# Mutating a nanobody against a bacterial VRR-NUC domain-containing protein

The target, a bacterial VRR-NUC domain-containing protein: MPRNMPPTDGYPSEHLEQVQLVAMVEAAYPREAAMLFAIPNGGDRNVLVAVKLKKEGVRRGVPDMFLALPRGGWHGLFIEMKRRRGGVVSREQKEYIAALNAAGYRACVCRGCDEAFEAIRNYLK

The starting nanobody, numbered sequentially along the chain like the target: QVQLQESGGGLVQAGGSLRLSCAASGNILELLVLGWYRQAPGKEREFVAAIAWSGFSYYADSVKGRFTISRDNAKNTVYLQMNSLKPEDTAVYYCASALRTYWGQGTQVTVSS

Co-folded model of the target and the binder:
Amino acid sequence: MPRNMPPTDGYPSEHLEQVQLVAMVEAAYPREAAMLFAIPNGGDRNVLVAVKLKKEGVRRGVPDMFLALPRGGWHGLFIEMKRRRGGVVSREQKEYIAALNAAGYRACVCRGCDEAFEAIRNYLK
Amino acid sequence: QVQLQESGGGLVQAGGSLRLSCAASGNILELLVLGWYRQAPGKEREFVAAIAWSGFSYYADSVKGRFTISRDNAKNTVYLQMNSLKPEDTAVYYCASALRTYWGQGTQVTVSS
């Protein structure tokens, strides 16, 4: 079974939820989708790549995605993607999200592509 | 590789119904979100509806409440149930991957008044 396939518990991986979100936003908000992008926030496999990325400014706790459009006095929307069930929000992620909200960004945790899409829809209102 | 094939189009009177099908095969990542688009003569292709693997769906305002998108993941098939059809719905309907890299050949829907 490929790593990207839904697990047997019926809940997609965080990766698959993010792929679905990007695809839904591209379909529904094609103009705004150009300003939605993923943020690298950690290497998995190669220690040398992880060290390089850290030296290039990759930070633990930074949310997975950013919508770079100002709305309603906010300077953009950060989204931390999680599985619908079983995903853990680390202390570093909670602290970074709080710091972003304090700095004038909207930042939130979304469990599943539907929560994330709704957050984007509400933000763009 | 992704293949998409639409079926179910035809001629119907205003107020009638049609059900379109999109049979999909290929790379699963490309099939996680599928959408319906339509193009009327002389107009740009426009978004109709999209559905994610999870069942989450979204509709263009012009069809909301009249059209229902659904999918059967075991069959890799997406459906568009079109009710209360209007002459303005006359178009070629296309099934597409959500990034619009892969398209079906289209199926004609003609709504007579």
């Amino acid at each position: 079974m490929p790593r990207n396939m839904p697990p047997t518990d019926g809940y997609p991986s965080e990766h698959l939820e993010q792929v679905q979100l990007v695809a839904m936003v591209e379909a529904a908000y094609p103009r705004e989708a150009a300003m939605l992008f993923a943020i690298p926030n950690g290497g998995d496999r190669n220690v040398l790549v992880a060290v390089k990325l850290k030296k290039e400014g990759v930070r633990r706790g930074v949310p997975d995605m950013f919508l770079a459009l100002p709305r309603g006095g906010w300077h953009g929307l950060f989204i931390e993607m999680k599985r619908r069930r079983g995903g853990v929000v680390s202390r570093e992620q909670k602290e970074y999200i709080a710091a972003l909200n304090a700095a004038g960004y909207r930042a939130c945790v979304c469990r599943g592509c539907d929560e994330a899409f709704e957050a984007i829809r509400n933000y763009l209102k | 590789q992704v293949q998409l094939q639409e079926s179910g189009g035809g001629l119907v009177q205003a107020g009638g119904s049609l059900r379109l099908s999109c049979a999909a095969s290929g790379n699963i990542l490309e099939l996680l979100v599928l959408g319906w688009y339509r193009q009327a003569p002389g107009k740009e292709r426009e978004f109709v509806a999209a559905i994610a693997w999870s069942g989450f769906s979204y509709y263009a305002d012009s069809v909301k409440g009249r059209f229902t998108i659904s999918r059967d993941n075991a069959k890799n098939t997406v459906y568009l149930q079109m009710n209360s059809l209007k002459p303005e719905d006359t178009a070629v309907y296309y099934c597409a991957s959500a990034l619009r890299t892969y398209w079906g050949q289209g199926t004609q829907v003609t709504v007579s008044s």

All structures and effects on binding described here were computed, and none was measured.

1. After F56Y and S57A in the binder's CDR2, predicted affinity was far lower than for the starting design, the first parent. F56 had rested against target M24, D114 and F117, while S57 only grazed M24. The variant had no reliable binding pose. A new hydroxyl may fit poorly in that largely hydrophobic patch, but either mutation could be responsible.

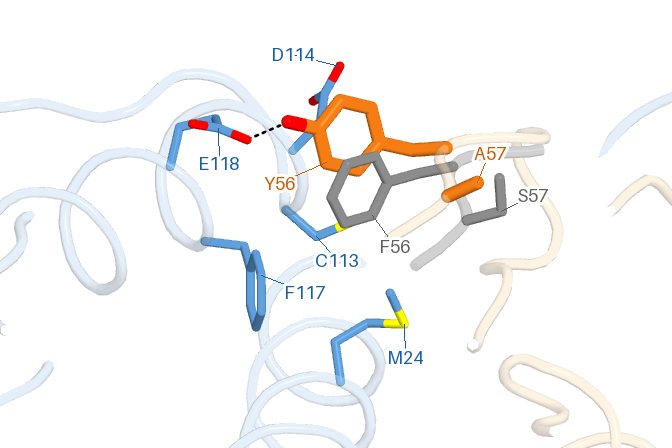
F56Y and S57A near target M24, D114 and F117, with old side chains in gray, new ones in orange and target residues in blue. The close-ups each come from a single predicted structure, whose polar contacts are dashed; the discussion ignores those that don't recur across predictions.

2. Within CDR1, L29V and V33F greatly decreased predicted affinity. In the parent, L29 touched target N4, and V33 sat against the helical residues Q20, A23 and M24. The model could not place this variant with confidence. A phenyl ring may be too large for the valine's space, although V33F was not tested alone.

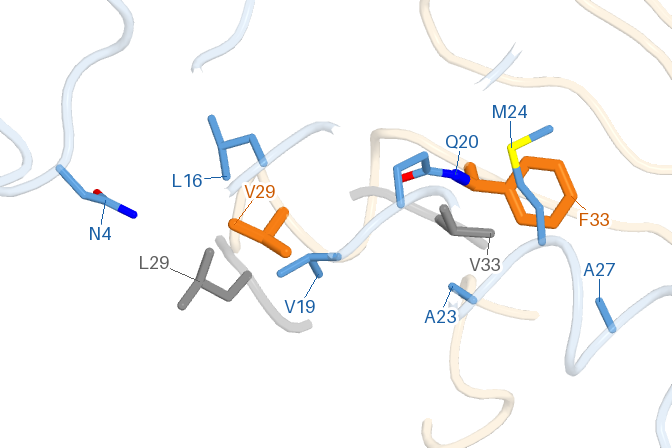
L29V and V33F with target N4, Q20, A23 and M24.

3. Following I28T in CDR1, the modelled complex was about equally stable, and the parent stayed. The smaller, polar threonine touched target N4 in place of M5, and binder R100 lost its hydrogen bond to the backbone of target E26. Neither original contact appeared essential.

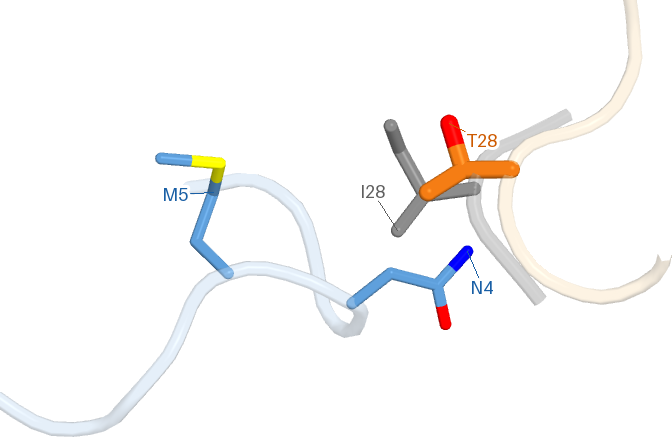
I28T beside target N4 and M5.

4. W53M and S54A, in CDR2, seemed not to matter for predicted binding and were not kept. Methionine gave up the tryptophan's contact with target P6, but both positions still made backbone hydrogen bonds to target Q20. Such bonds need no particular side chain, which may explain the tolerance.

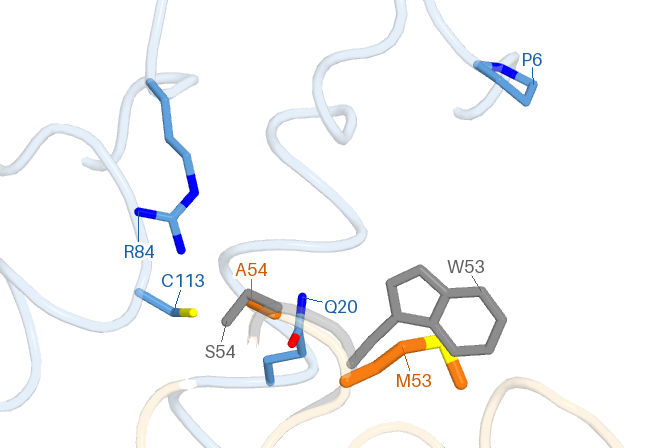
W53M and S54A with target P6, Q20 and R84.

5. After I51T and A52L in CDR2, predicted affinity fell steeply. I51 had only brushed target M24, whereas A52 lay against Q20, and the variant had no dependable pose. Leucine may have crowded a close approach to the helix, or threonine may have unsettled the binder's loop; the pair could not separate these possibilities.

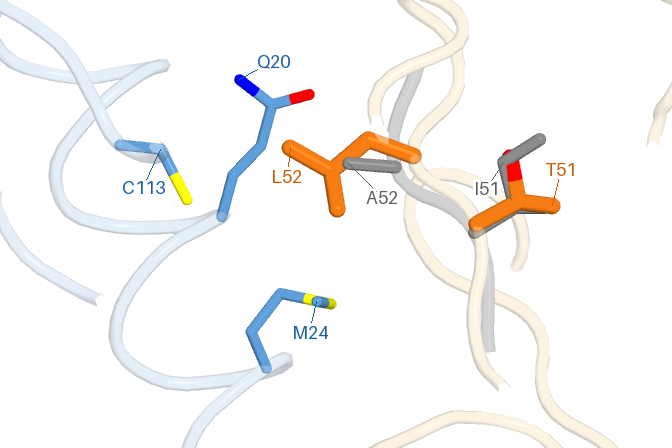
I51T and A52L near target Q20 and M24.

6. Within CDR1, L29N did not appreciably alter predicted affinity, so the parent was retained. Leucine had touched target N4, while asparagine found no lasting partner. Binder I28, L32 and W53 also lost contacts with target M5, V19 and P6, respectively. These contacts apparently contributed little at this stage.

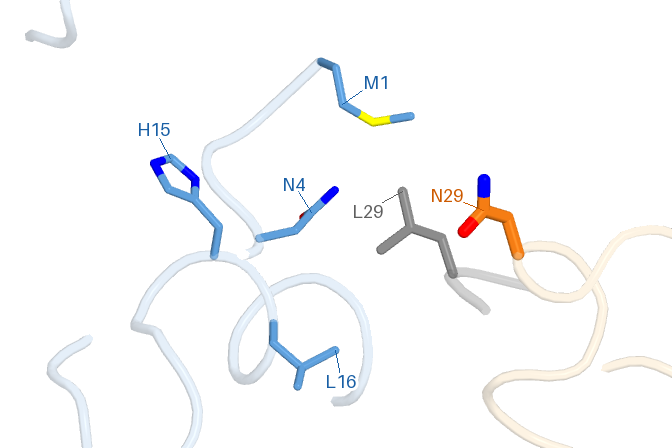
L29N with target N4, H15 and L16.

7. Following V33T in CDR1, the modelled complex was less stable. Threonine kept the valine's contacts with target A23 and M24 but lost Q20. Elsewhere, binder Y58 gained a hydrogen bond to target Y29, and binder I28 left M5. Threonine is nearly valine's shape, so the likely cost was placing a hydroxyl against a nonpolar stretch of helix.

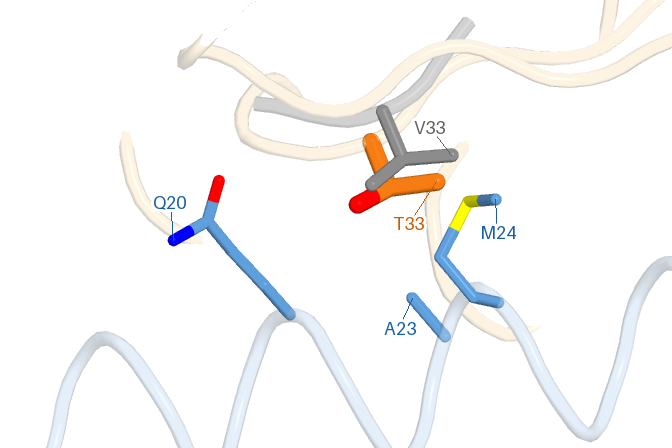
V33T facing target Q20, A23 and M24.

8. F56L in CDR2 seemed to help predicted binding, and this variant became the parent. Leucine preserved the contacts with target M24, D114 and F117 and added C113. Binder S54 gained a hydrogen bond to D114, and binder L32 met Q20, while I28 and A52 lost their contacts with M5 and Q20. A smaller, more flexible hydrophobic side chain probably settled into this helical patch more easily than a ring.

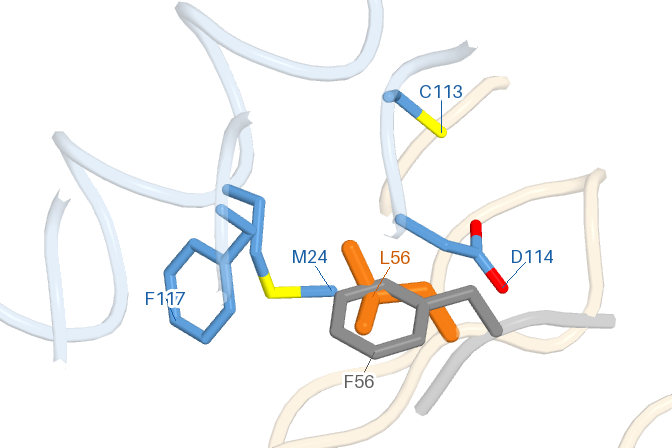
F56L among target M24, C113, D114 and F117.

9. After Y58T in CDR2 and L99F in CDR3, predicted affinity was higher, and both were carried forward. Threonine kept target A28 and F117 while exchanging Y29 for M24. Where L99 had reached only target E26, phenylalanine also lay across V19, V22 and A23. Binder A52 gained M24, and binder A98 lost A23. Covering that hydrophobic helix face was a plausible benefit, though this variant could not divide the credit.

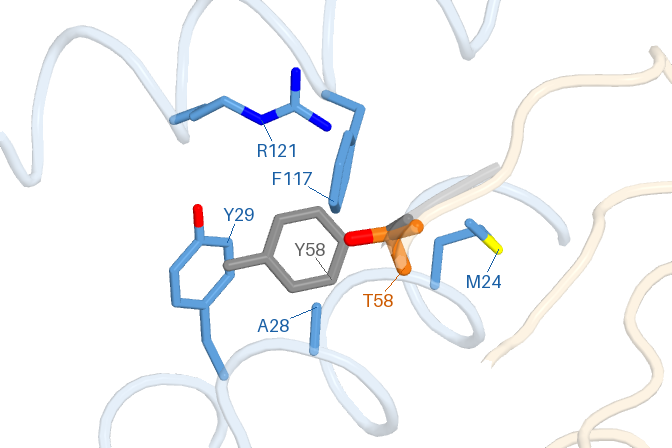
Y58T with target M24, A28, Y29 and F117.

10. Within the binder, T58D and the reversion F99L sharply decreased predicted affinity. Aspartate formed a salt bridge with target R121 but lost M24, and leucine again touched only E26. The salt bridge evidently did not compensate for the missing ring, a charge placed beside target A28 and F117, or both.

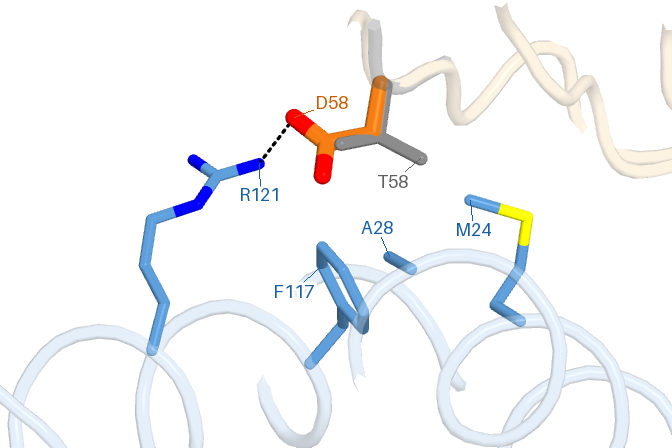
T58D near target M24, A28, F117 and R121.

11. Following S54Y in CDR2, the modelled complex was about as stable as the parent, which remained in place. Tyrosine lost the serine's hydrogen bond to target D114, kept the backbone bond to Q20, and leaned against P12 and Q20. There was apparently room for a ring, with new packing perhaps offsetting the lost bond.

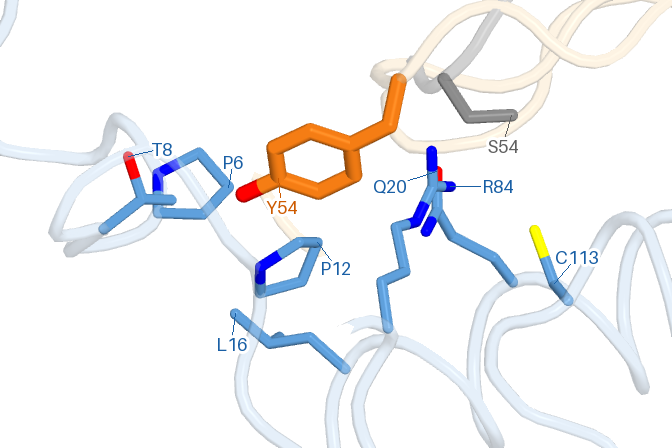
S54Y with target P12, Q20 and R84.

12. V33T in CDR1 and W53Y in CDR2 seemed to hurt predicted binding badly. T33 again lost target Q20. Y53 kept P6 and its backbone bond to Q20 and added P7, but binder S54 lost its own backbone bond to Q20, and binder L32 left V19. V33T had already been unfavorable alone in an earlier parent, so it probably explained part of the drop.

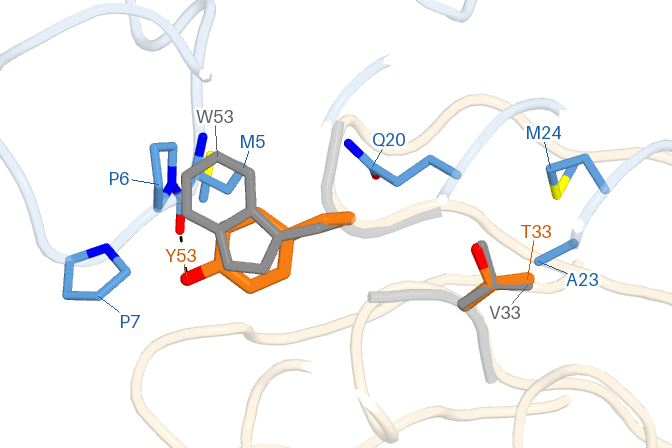
V33T and W53Y with target P6, P7, Q20, A23 and M24.

13. After L56I in CDR2 and F99Y in CDR3, predicted affinity was lower. Isoleucine held target M24 and D114 but lost C113 and F117, while tyrosine held A23 and E26 but lost V19 and V22. Moving a branch or adding a hydroxyl looks conservative, yet both positions shed hydrophobic contacts, and either could have caused the decline.

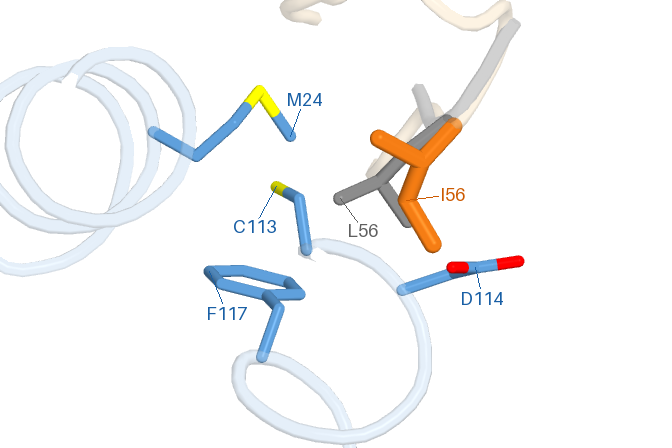
L56I beside target M24, C113, D114 and F117.

14. Within CDR3, F99G decreased predicted affinity. With no side chain, the position lost target V19, V22 and A23 and scarcely reached E26. Binder A98 regained A23, but that did not make up the difference. This single mutation supported a real contribution from the phenyl ring, although glycine may also have loosened the loop.

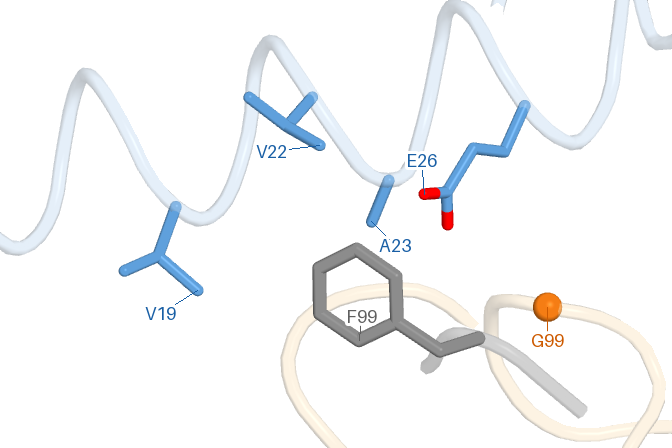
F99G opposite target V19, V22, A23 and E26.

15. Following V33L in CDR1 and S54L in CDR2, the modelled complex was much less stable. L33 retained target A23 and M24 but not Q20. L54 touched target Y11, P12 and R84, giving up the serine's hydrogen bonds to Q20 and D114. Binder L32 and A52 also lost V19 and M24. Since tyrosine had been tolerated at 54, bulk there was an unlikely explanation by itself; the longer side chain at 33 may have pushed the loops off the helix.

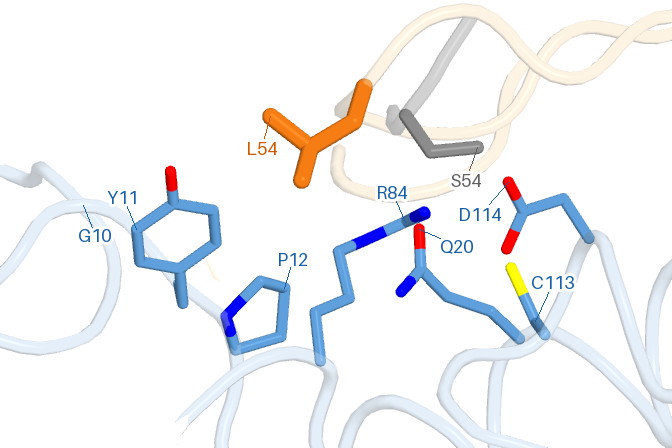
S54L with target Y11, P12, Q20, R84 and D114.

16. L56I together with F99L seemed to do severe harm to predicted binding. This time I56 touched target D114 and F117 but lost M24 and C113, and L99 reached only E26. The drop was larger than when L56I was paired with F99Y, suggesting that an aromatic ring at 99 was preferable to leucine even with an added hydroxyl.

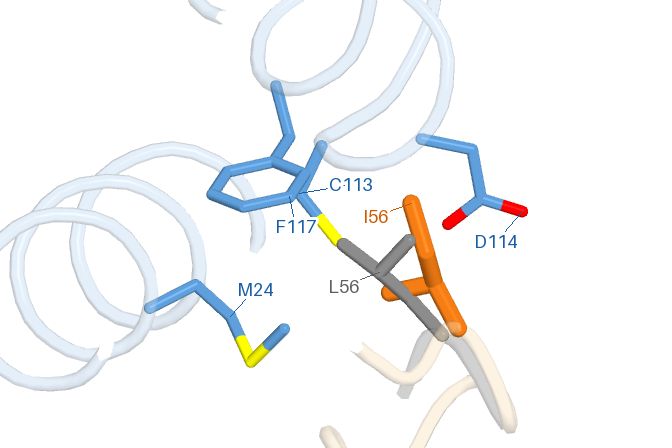
L56I against target M24, C113, D114 and F117.

17. After I28F and L32I in CDR1, predicted affinity was higher, and the variant became the parent. I28 had had no consistent partner, whereas phenylalanine nestled against target N4, M5, P6 and L16. I32 kept V19 and Q20 but gave up L16. Binder S54 traded its hydrogen bond to D114 for bonds to Q20 and R84, and framework F47 reached target A28. The ring's fit between the target's N-terminal loop and helix was a plausible source of the gain, but neither mutation was tested alone.

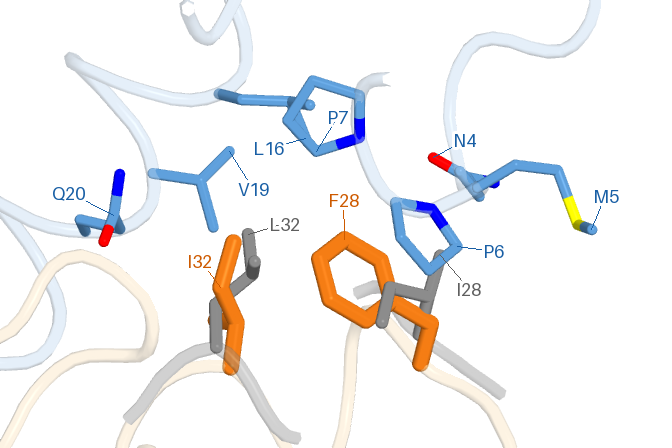
I28F and L32I with target N4, M5, P6, L16, V19 and Q20.

18. Within the binder, S54L in CDR2 and R100I in CDR3 greatly decreased predicted affinity. L54 kept the backbone bond to target Q20 and touched P12, but could not make the serine's side-chain bonds to Q20 and R84. I100 lost the arginine's bond to the backbone of target E26 and found no replacement. Losing these polar links together may have been costly, although the E26 bond had disappeared harmlessly in variant 3.

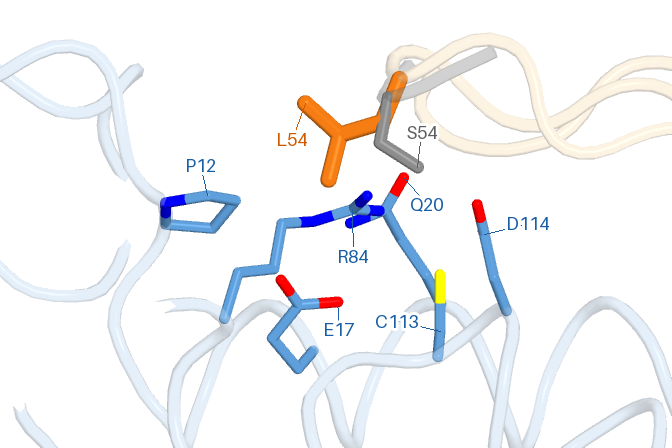
S54L near target P12, Q20 and R84.

19. Following T101D in CDR3, the modelled complex was about equally stable, and the mutation was not kept. Neither threonine nor aspartate made steady contact with the target, so the new charge probably had little to act on. Binder F99 picked up target V19 again without a clear benefit.

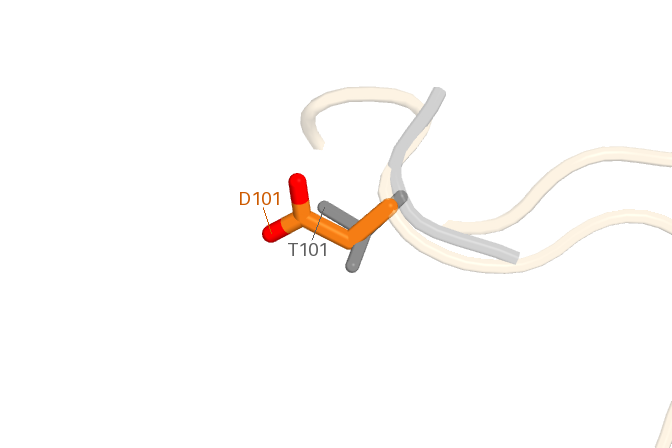
T101D, with no target residue close enough to be drawn.

The best design overall was variant 17, carrying I28F, L32I, F56L, Y58T and L99F. Its interface was modelled with confidence, and its predicted binding was far better than that of the starting nanobody.

Its sequence: QVQLQESGGGLVQAGGSLRLSCAASGNFLELIVLGWYRQAPGKEREFVAAIAWSGLSTYADSVKGRFTISRDNAKNTVYLQMNSLKPEDTAVYYCASAFRTYWGQGTQVTVSS

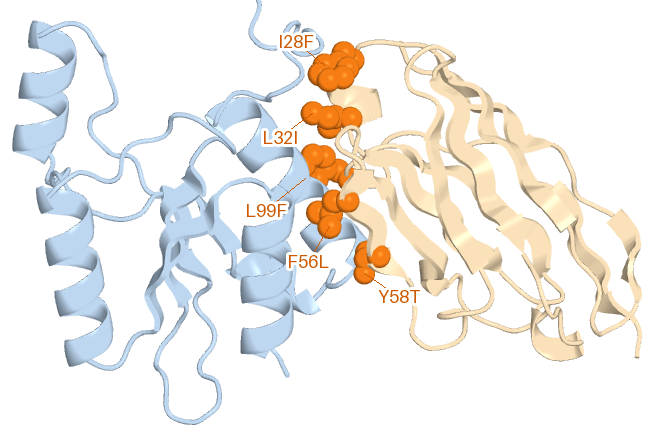
The final complex, with the target in pale blue, the binder in pale orange and side chains that differ from the start as orange spheres.

For this target, the predictions favored close hydrophobic packing along the helix that runs through L16 to A28. On the binder, that meant valine at 33 against A23 and M24, phenylalanine at 99 over V22, A23 and E26, and leucine at 56 between M24 and the C113, D114 and F117 patch. These had the clearest support from single mutations. Phenylalanine at 28 against the target's N-terminal loop, isoleucine at 32 and threonine at 58 were favored as members of pairs. Binder A50 and A52 supplied small side chains against M24, with framework F47 covering target A27 and A28.

The favored polar contacts were backbone hydrogen bonds from binder 53 and 54 to target Q20, supplemented by S54's side-chain bonds to Q20 and R84 and by R100's bond to the E26 backbone. Binder positions 29 and 101 tolerated the polar replacements tried.

The predictions argued most directly against a hydroxyl at 33 and against removing the ring at 99. On evidence from paired mutations only, they also discouraged larger residues at 33 or 52, tyrosine or isoleucine at 56, leucine at 54, and aspartate at 58, even when it formed a salt bridge.